# Mutating a minibinder against phosphoribosyl-AMP cyclohydrolase

The starting design is a helical minibinder of 94 residues, modelled against bacterial phosphoribosyl-AMP cyclohydrolase. Every structure and outcome here comes from computation, not from laboratory measurement.

Target sequence: MTTKSINQDRLWIEQLKFDDRGLIPAIAQDDKDGAVLMMAWMNRESLERTLDTREAHYWSRSRQELWHKGATSGHIQKVKSIAYDCDGDTILLKIDQVGDVACHTGARSCFFNQVP

Starting binder sequence: LREELRRRLREHREEVPRYQADMRRAAARHARRRAAVLAQAGGASAAEVQRALRVVDGFFEDAEVMYDDMYFGHYDYRREDWLRLMALFALLHQ

In silico complex, binder last:
């Protein structure tokens, strides 16, 4: 085991309510201005990998494998802080989106289709 | 298992064409971006071109992960069943 701060940094994970598939939804928000960039799922492994690297890792439900967002493109999501909601069933990642493009379409945010 | 996949395919009858359409659009965008990189490569080093292609390819890889999860992520498929399902989609609907 490493340092005392690493153990203390992860005690809060026990308060999270992973669903019966071991998953929890995660929202990625730009730390600079609060823009919501995307949503995906995490499990304990992807959350711990995110904490280890300070880069967002999600869990691909359909492929059942880690998804290191932006690893190939270089447009990774550097994690600045983590919060969870009042019920402990949703994670908020405040990130620095390298390249300012979170969406595969080239858009900054995946939430660009405005409802009239 | 085979009957389960057929039942799942019937449940996804409308979703499969939408998934296929999204993937075709993403693949077309990917192809256009690669072509643009190559068309603008005059004078660039091989390393510079490879870096640009990695960015473009990485966007498509993320797109594939996102669309797979959007359409099929709420089902508890094993990976091998997922691959069989996608092969069946290709045979039955394209």
């Amino acid at each position: 085991m490493t340092t005392k701060s690493i153990n203390q940094d992860r005690l809060w994970i026990e308060q999270l309510k992973f669903d019966d598939r071991g998953l929890i939804p995660a929202i990625a928000q730009d730390d600079k201005d609060g823009a919501v960039l995307m949503m995906a799922w995490m499990n304990r492994e992807s959350l711990e990998r995110t904490l280890d690297t300070r880069e967002a890792h999600y869990w691909s439900r359909s492929r059942q494998e880690l998804w290191h967002k932006g690893a190939t493109s270089g447009h990774i999501q550097k994690v600045k802080s983590i919060a969870y909601d009042c019920d402990g069933d949703t994670i908020l990642l405040k990130i620095d989106q390298v390249g300012d493009v979170a969406c595969h379409t080239g858009a900054r945010s995946c939430f660009f289709n405005q409802v009239p | 298992l085979r009957e389960e996949l057929r039942r799942r395919l019937r449940e996804h009858r409308e979703e499969v064409p939408r998934y296929q359409a999204d993937m075709r659009r993403a693949a077309a965008r990917h192809a256009r971006r690669r072509a643009a990189v190559l068309a603008q490569a005059g004078g660039a080093s091989a390393a510079e071109v490879q870096r640009a292609l990695r960015v473009v390819d990485g966007f498509f890889e993320d797109a594939e992960v996102m669309y797979d999860d959007m359409y099929f992520g709420h089902y508890d498929y094993r990976r091998e069943d997922w691959l069989r399902l996608m092969a069946l989609f290709a045979l039955l609907h394209q």

The binder's second helix makes most of the contacts. Its D62, V65 and M66 gather around target W67, while A63, M66 and Y67 lie against target H104, and F59 rests on target H75 and V101. The acidic D62, D68 and D69 form salt bridges with target K69, R63 and R61, respectively. The first helix reaches target H104 and T105, and the third meets target S62 and E65.

Residues belong to the binder unless labelled as the target's. Each variant is made from, and compared with, the best design so far.

## 1. R54Y/V65M/G73D

The R54Y/V65M/G73D variant ranks far lower than the starting design. Originally, R54 grazes target T72 and S73, V65 sits against target W67, and the G73 backbone hydrogen-bonds to target R21. The variant has no reliable pose, so its contacts cannot be read, and no single mutation can be blamed.

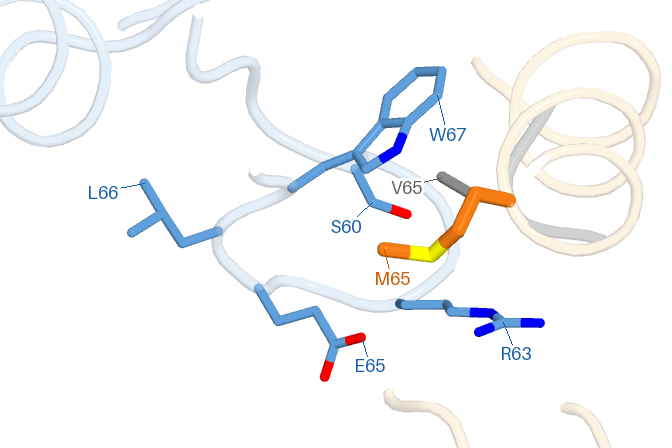
V65M near target R63 and W67, with the old side chain in gray, the new one in orange and target residues in blue. Dashes in these pictures mark polar contacts in a single prediction; the text follows the consensus of the predictions, so the two can differ.

## 2. V65K/G73Y/H74Y

With V65K/G73Y/H74Y, predicted binding is greatly reduced. Lysine brings a charge where valine met target W67, and tyrosines replace G73 and H74 near target R21. Either the charge or the added bulk could interfere, but the modelled placement is too uncertain to tell.

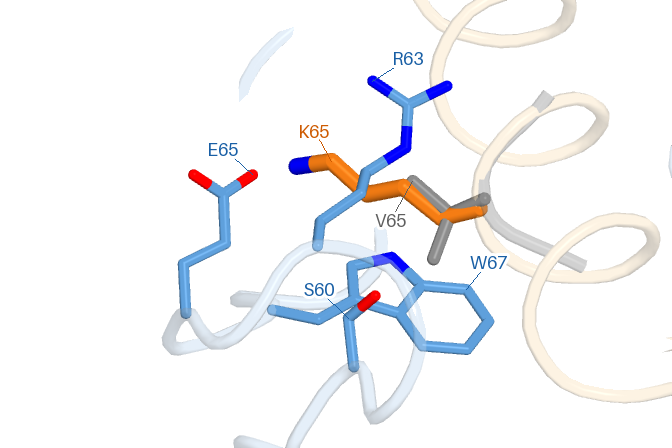
V65K beside target S60, R63, E65 and W67.

## 3. G73E

On its own, G73E is predicted to be harmful, and it leaves no dependable pose. Glutamate might seem a natural partner for target R21, but the original hydrogen bond uses the glycine backbone. A nearby opposite charge is apparently not enough to make a side chain fit.

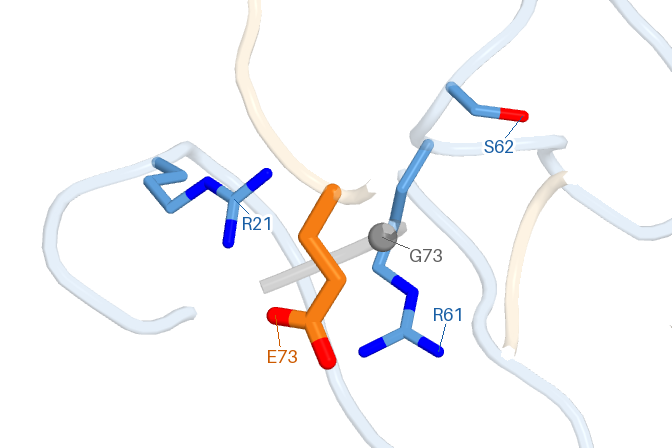
G73E with target R21, R61 and S62.

## 4. F59Q/V65L/G73E

Combining F59Q/V65L/G73E gives a design that ranks lower. It removes the ring lying on target H75 and V101 and enlarges the side chain facing target W67, and the resulting pose is uncertain. Since G73E is unfavorable alone, this says little about the other two mutations.

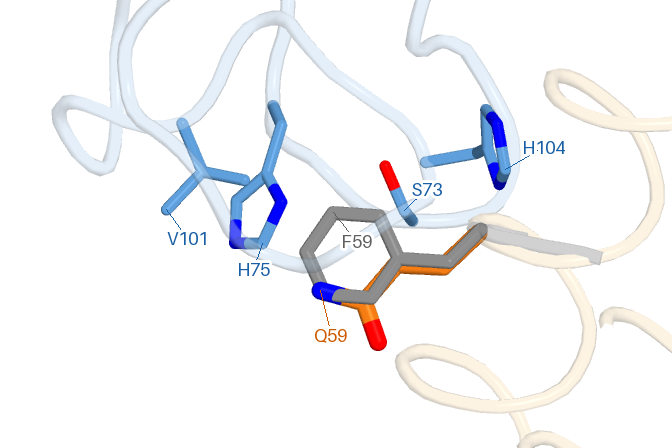
F59Q among target S73, H75, V101 and H104.

## 5. Y77Q

The loop mutation Y77Q reduces predicted binding. The backbone of Y77 hydrogen-bonds to target Q64, whereas glutamine makes no lasting contact. W82 also leaves target S62, which gains a hydrogen bond from the D68 backbone. The loop may settle differently, though these shifts do not establish the cause.

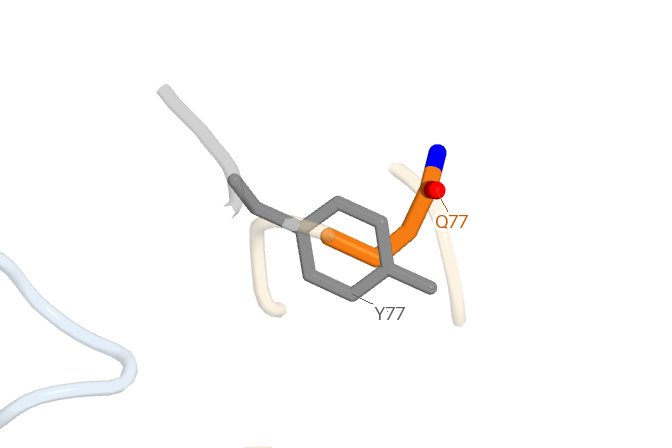
Y77Q, with no target residue near enough to draw.

## 6. D69W

D69W is predicted to be severely damaging. In helix 2, the aspartate forms a salt bridge with target R61 and hydrogen-bonds to the backbone of target R61 and S62. Tryptophan is bulky and cannot accept hydrogen bonds as a carboxylate does, which probably explains why no credible pose emerges.

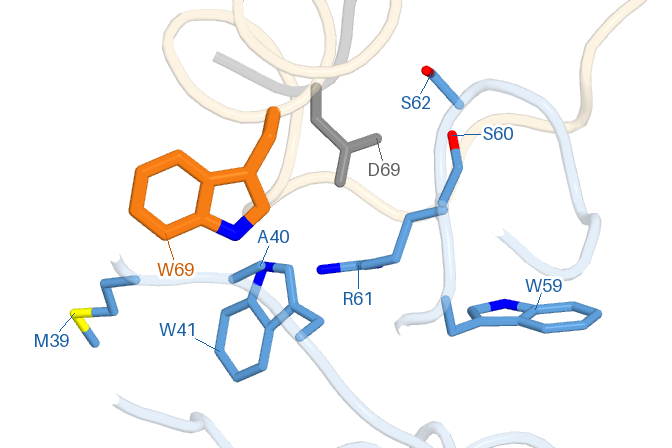
D69W near target W59, S60, R61 and S62.

## 7. R29S/V55S/G58L

Predicted binding falls sharply with R29S/V55S/G58L. Beforehand, R29 leans on target T105, while V55 and G58 in helix 2 skim the target loop bearing T72, S73 and H75. Leucine might crowd that loop, but with simultaneous mutations and no trustworthy pose, the cause stays open.

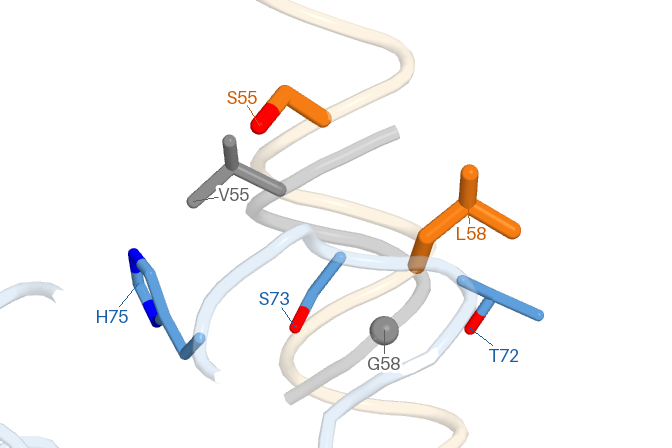
G58L and V55S alongside target T72, S73 and H75.

## 8. A63T

A63T is predicted to be tolerated, but brings no gain and is not kept. Threonine touches target H104 as alanine does, suggesting room for a slightly larger group. The contacts of Y77 with target Q64 and W82 with target S62 disappear here too, so their loss alone is unlikely to explain Y77Q.

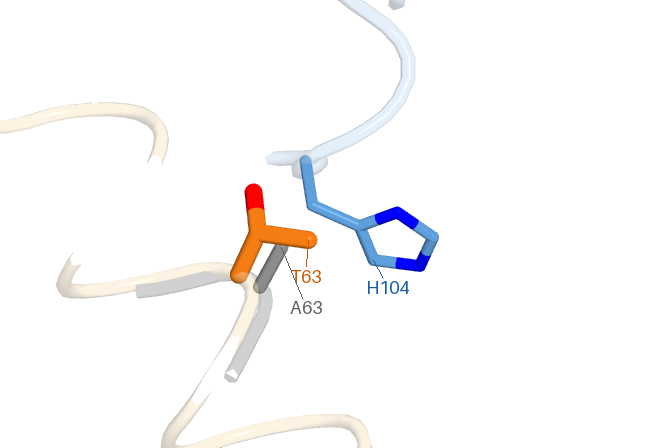
A63T next to target H104.

## 9. D62K/V65A/R79K

The D62K/V65A/R79K variant ranks much lower and cannot be placed reliably. D62 normally pairs with target K69 and hydrogen-bonds to target W67 and the backbone of target G70, so reversing its charge is a plausible cause. However, V65A also trims a contact with target W67, and R79K alters the salt-bridge partner of target E65.

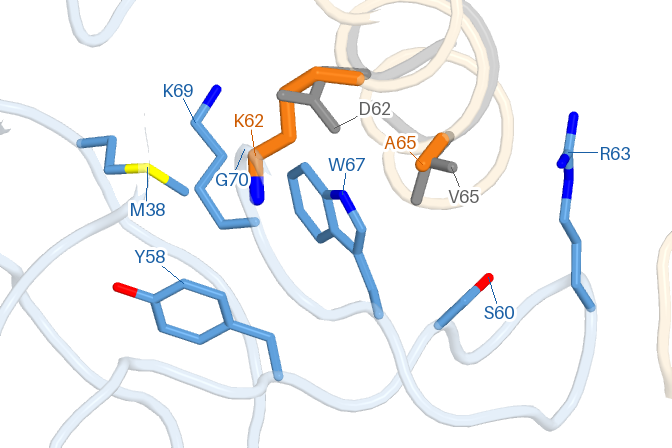
D62K and V65A laid onto the earlier design's pose, near target W67, K69 and G70.

## 10. R29A

R29A leaves predicted binding essentially unchanged and is not carried forward. Alanine gives up the arginine's contact with target T105, suggesting that this helix 1 contact contributes little.

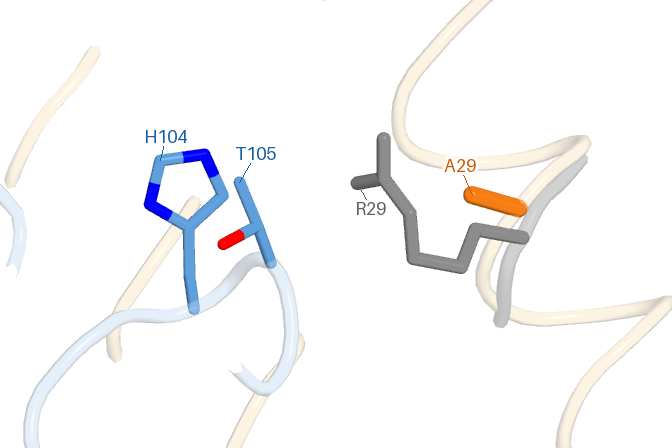
R29A with target H104 and T105.

## 11. V65L

V65L is predicted to be harmful. Valine fits against target W67, while the leucine variant finds no convincing pose. Both are hydrophobic, so size or branching probably matters here. The starting design remains the best design so far.

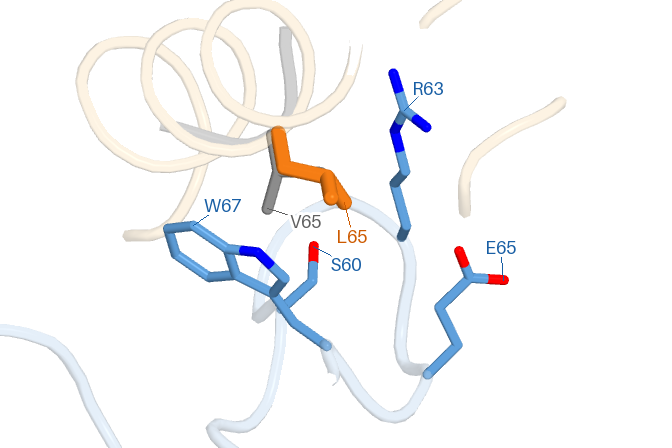
V65L beside target S60, R63, E65 and W67.

## 12. F59D

F59D is predicted to be advantageous, and this variant becomes the best design so far. Phenylalanine's packing against target H75 and V101 gives way to hydrogen bonds with target S73 and H75. A small acceptor appears to suit these hydroxyl and imidazole groups better than a nonpolar ring does.

Elsewhere, D69 gains a hydrogen bond to target S60 but loses its salt bridge with target R61. The Y77 bond to target Q64 and the W82 contact with target S62 also go.

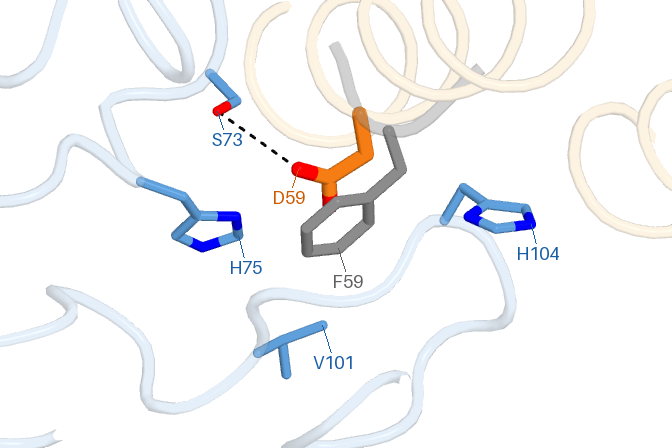
F59D among target S73, H75, V101 and H104.

## 13. D69E

Added to the F59D design, D69E is predicted to be harmless, without earning a place. Glutamate preserves the hydrogen bonds to target S60 and S62 and restores the salt bridge with target R61. Meanwhile, D62 loses its bridge to target K69, so the changes may offset each other.

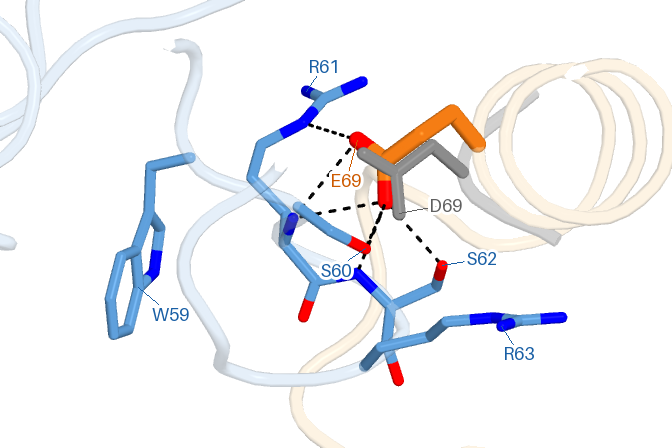
D69E with the target stretch from W59 to R63.

## 14. A35Q/A44Q/D69E

With A35Q/A44Q/D69E, predicted binding is about the same, and the variant is set aside. Position 35 in helix 1 and position 44 in a loop have no persistent target contact before or after mutation. E69 brings the same exchange of salt bridges as it does alone.

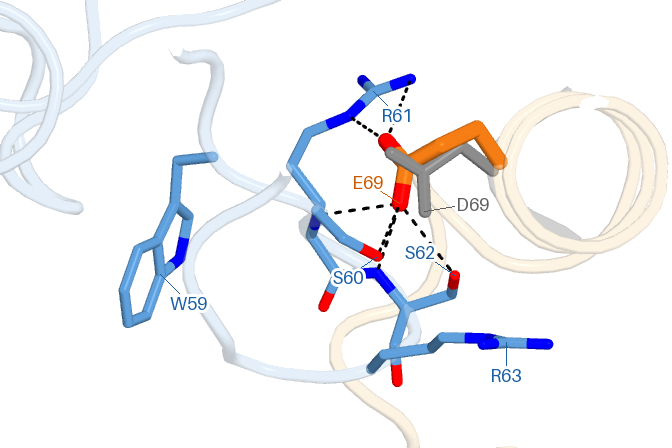
D69E in this variant, near target S60, R61 and S62.

## 15. G73P/H74N/Y77A

G73P/H74N/Y77A is predicted to be tolerated, leaving F59D as the only retained mutation. Proline loses the backbone hydrogen bond to target R21, but N74 now bonds to that arginine, perhaps compensating. Y77 only brushes target Q64 in the F59D design, so alanine may have little to lose. Glycine at position 73 is therefore dispensable, at least in this combination.

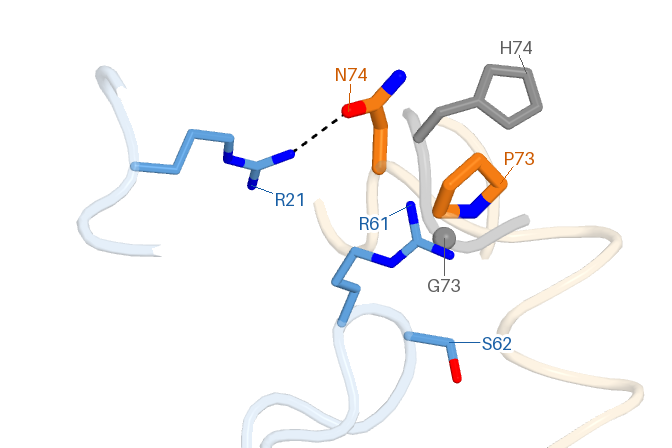
G73P and H74N near target R21, R61 and S62.

## 16. L38V

L38V ranks about level with the best design so far and is not adopted. Neither side chain at this helix 1 position engages the target steadily, consistent with the neutral result.

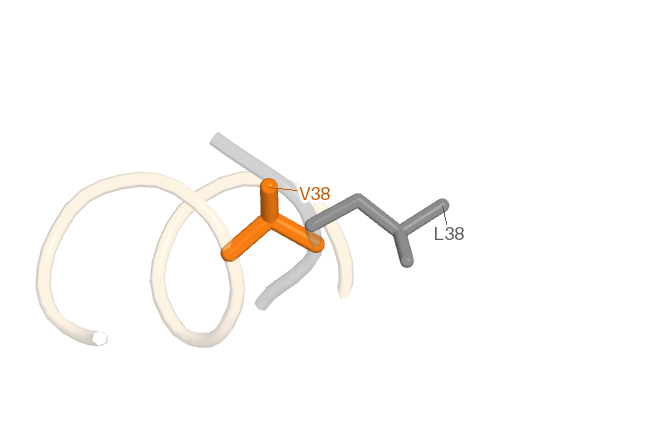
L38V, with no target residue within drawing distance.

## 17. E15N

Predicted binding is unchanged by E15N, which is also left behind. This helix 1 position has no stable target contact in either form. R29 regains its contact with target T105 without evident benefit, in keeping with R29A.

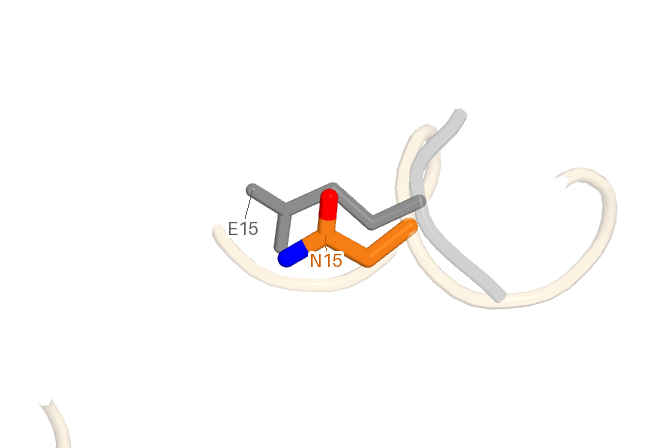
E15N, with no target residue close enough to show.

## 18. A26L/D69E/Y77M

A26L/D69E/Y77M improves predicted binding, and all three mutations are kept. In helix 1, L26 makes no regular target contact, like the alanine before it. E69 again bridges to target R61 as D62 loses its bridge to target K69. M77 only skims target R61, S62 and Q64, but its neighbors engage: D76 rests against target R21 and hydrogen-bonds to target Q64, which R78 now touches too.

Because D69E alone is neutral, the gain presumably involves A26L, Y77M or an interplay among the mutations. A better-seated loop is plausible, but no variant isolates the cause.

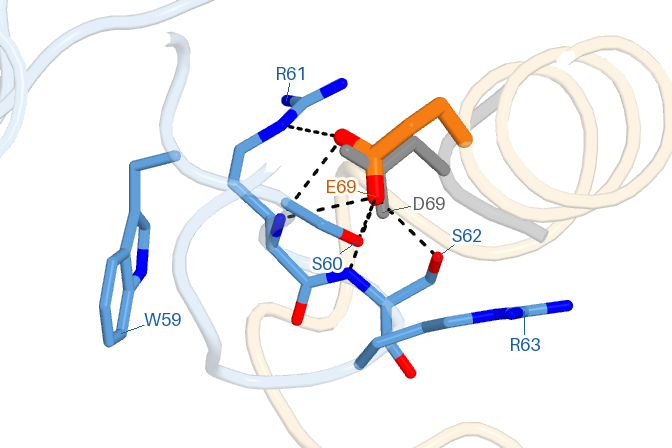
D69E in this combination, beside target S60, R61, S62 and R63.

## The final design

The best design overall carries A26L/F59D/D69E/Y77M. It ranks far higher than the start, and its interface is predicted with confidence.

Final binder sequence: LREELRRRLREHREEVPRYQADMRRLAARHARRRAAVLAQAGGASAAEVQRALRVVDGDFEDAEVMYDEMYFGHYDMRREDWLRLMALFALLHQ

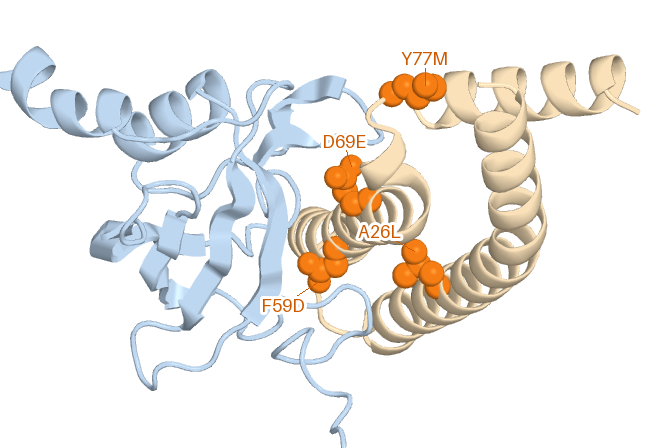
The whole final complex, with the target in pale blue, the binder in pale orange and the side chains of A26L/F59D/D69E/Y77M as orange spheres.

## What this target wants from a binder

The predictions favor a helix with acidic side chains flanking a hydrophobic patch. Aspartate at position 59 suits target S73 and H75, and either aspartate or glutamate at position 69 suits target S60, R61 and S62. D62 hydrogen-bonds to target W67 and G70, E61 bonds to target T72, and D68 pairs with target R63, though none of these three is tested alone.

Within the patch, compact valine is favored over leucine at position 65 against target W67, and alanine or threonine fits at position 63 against target H104. M66 and Y67, never mutated, complete the modelled packing. Beyond the helix, D76 and R78 add loop contacts with target Q64, while helix 1 tolerates the single mutations tried at positions 15, 29 and 38.

The predictions argue against tryptophan at position 69, leucine at 65, glutamate at 73 and glutamine at 77, all tested on the starting design. Reversing the charge at position 62 also looks risky, although that evidence comes only from a combined variant.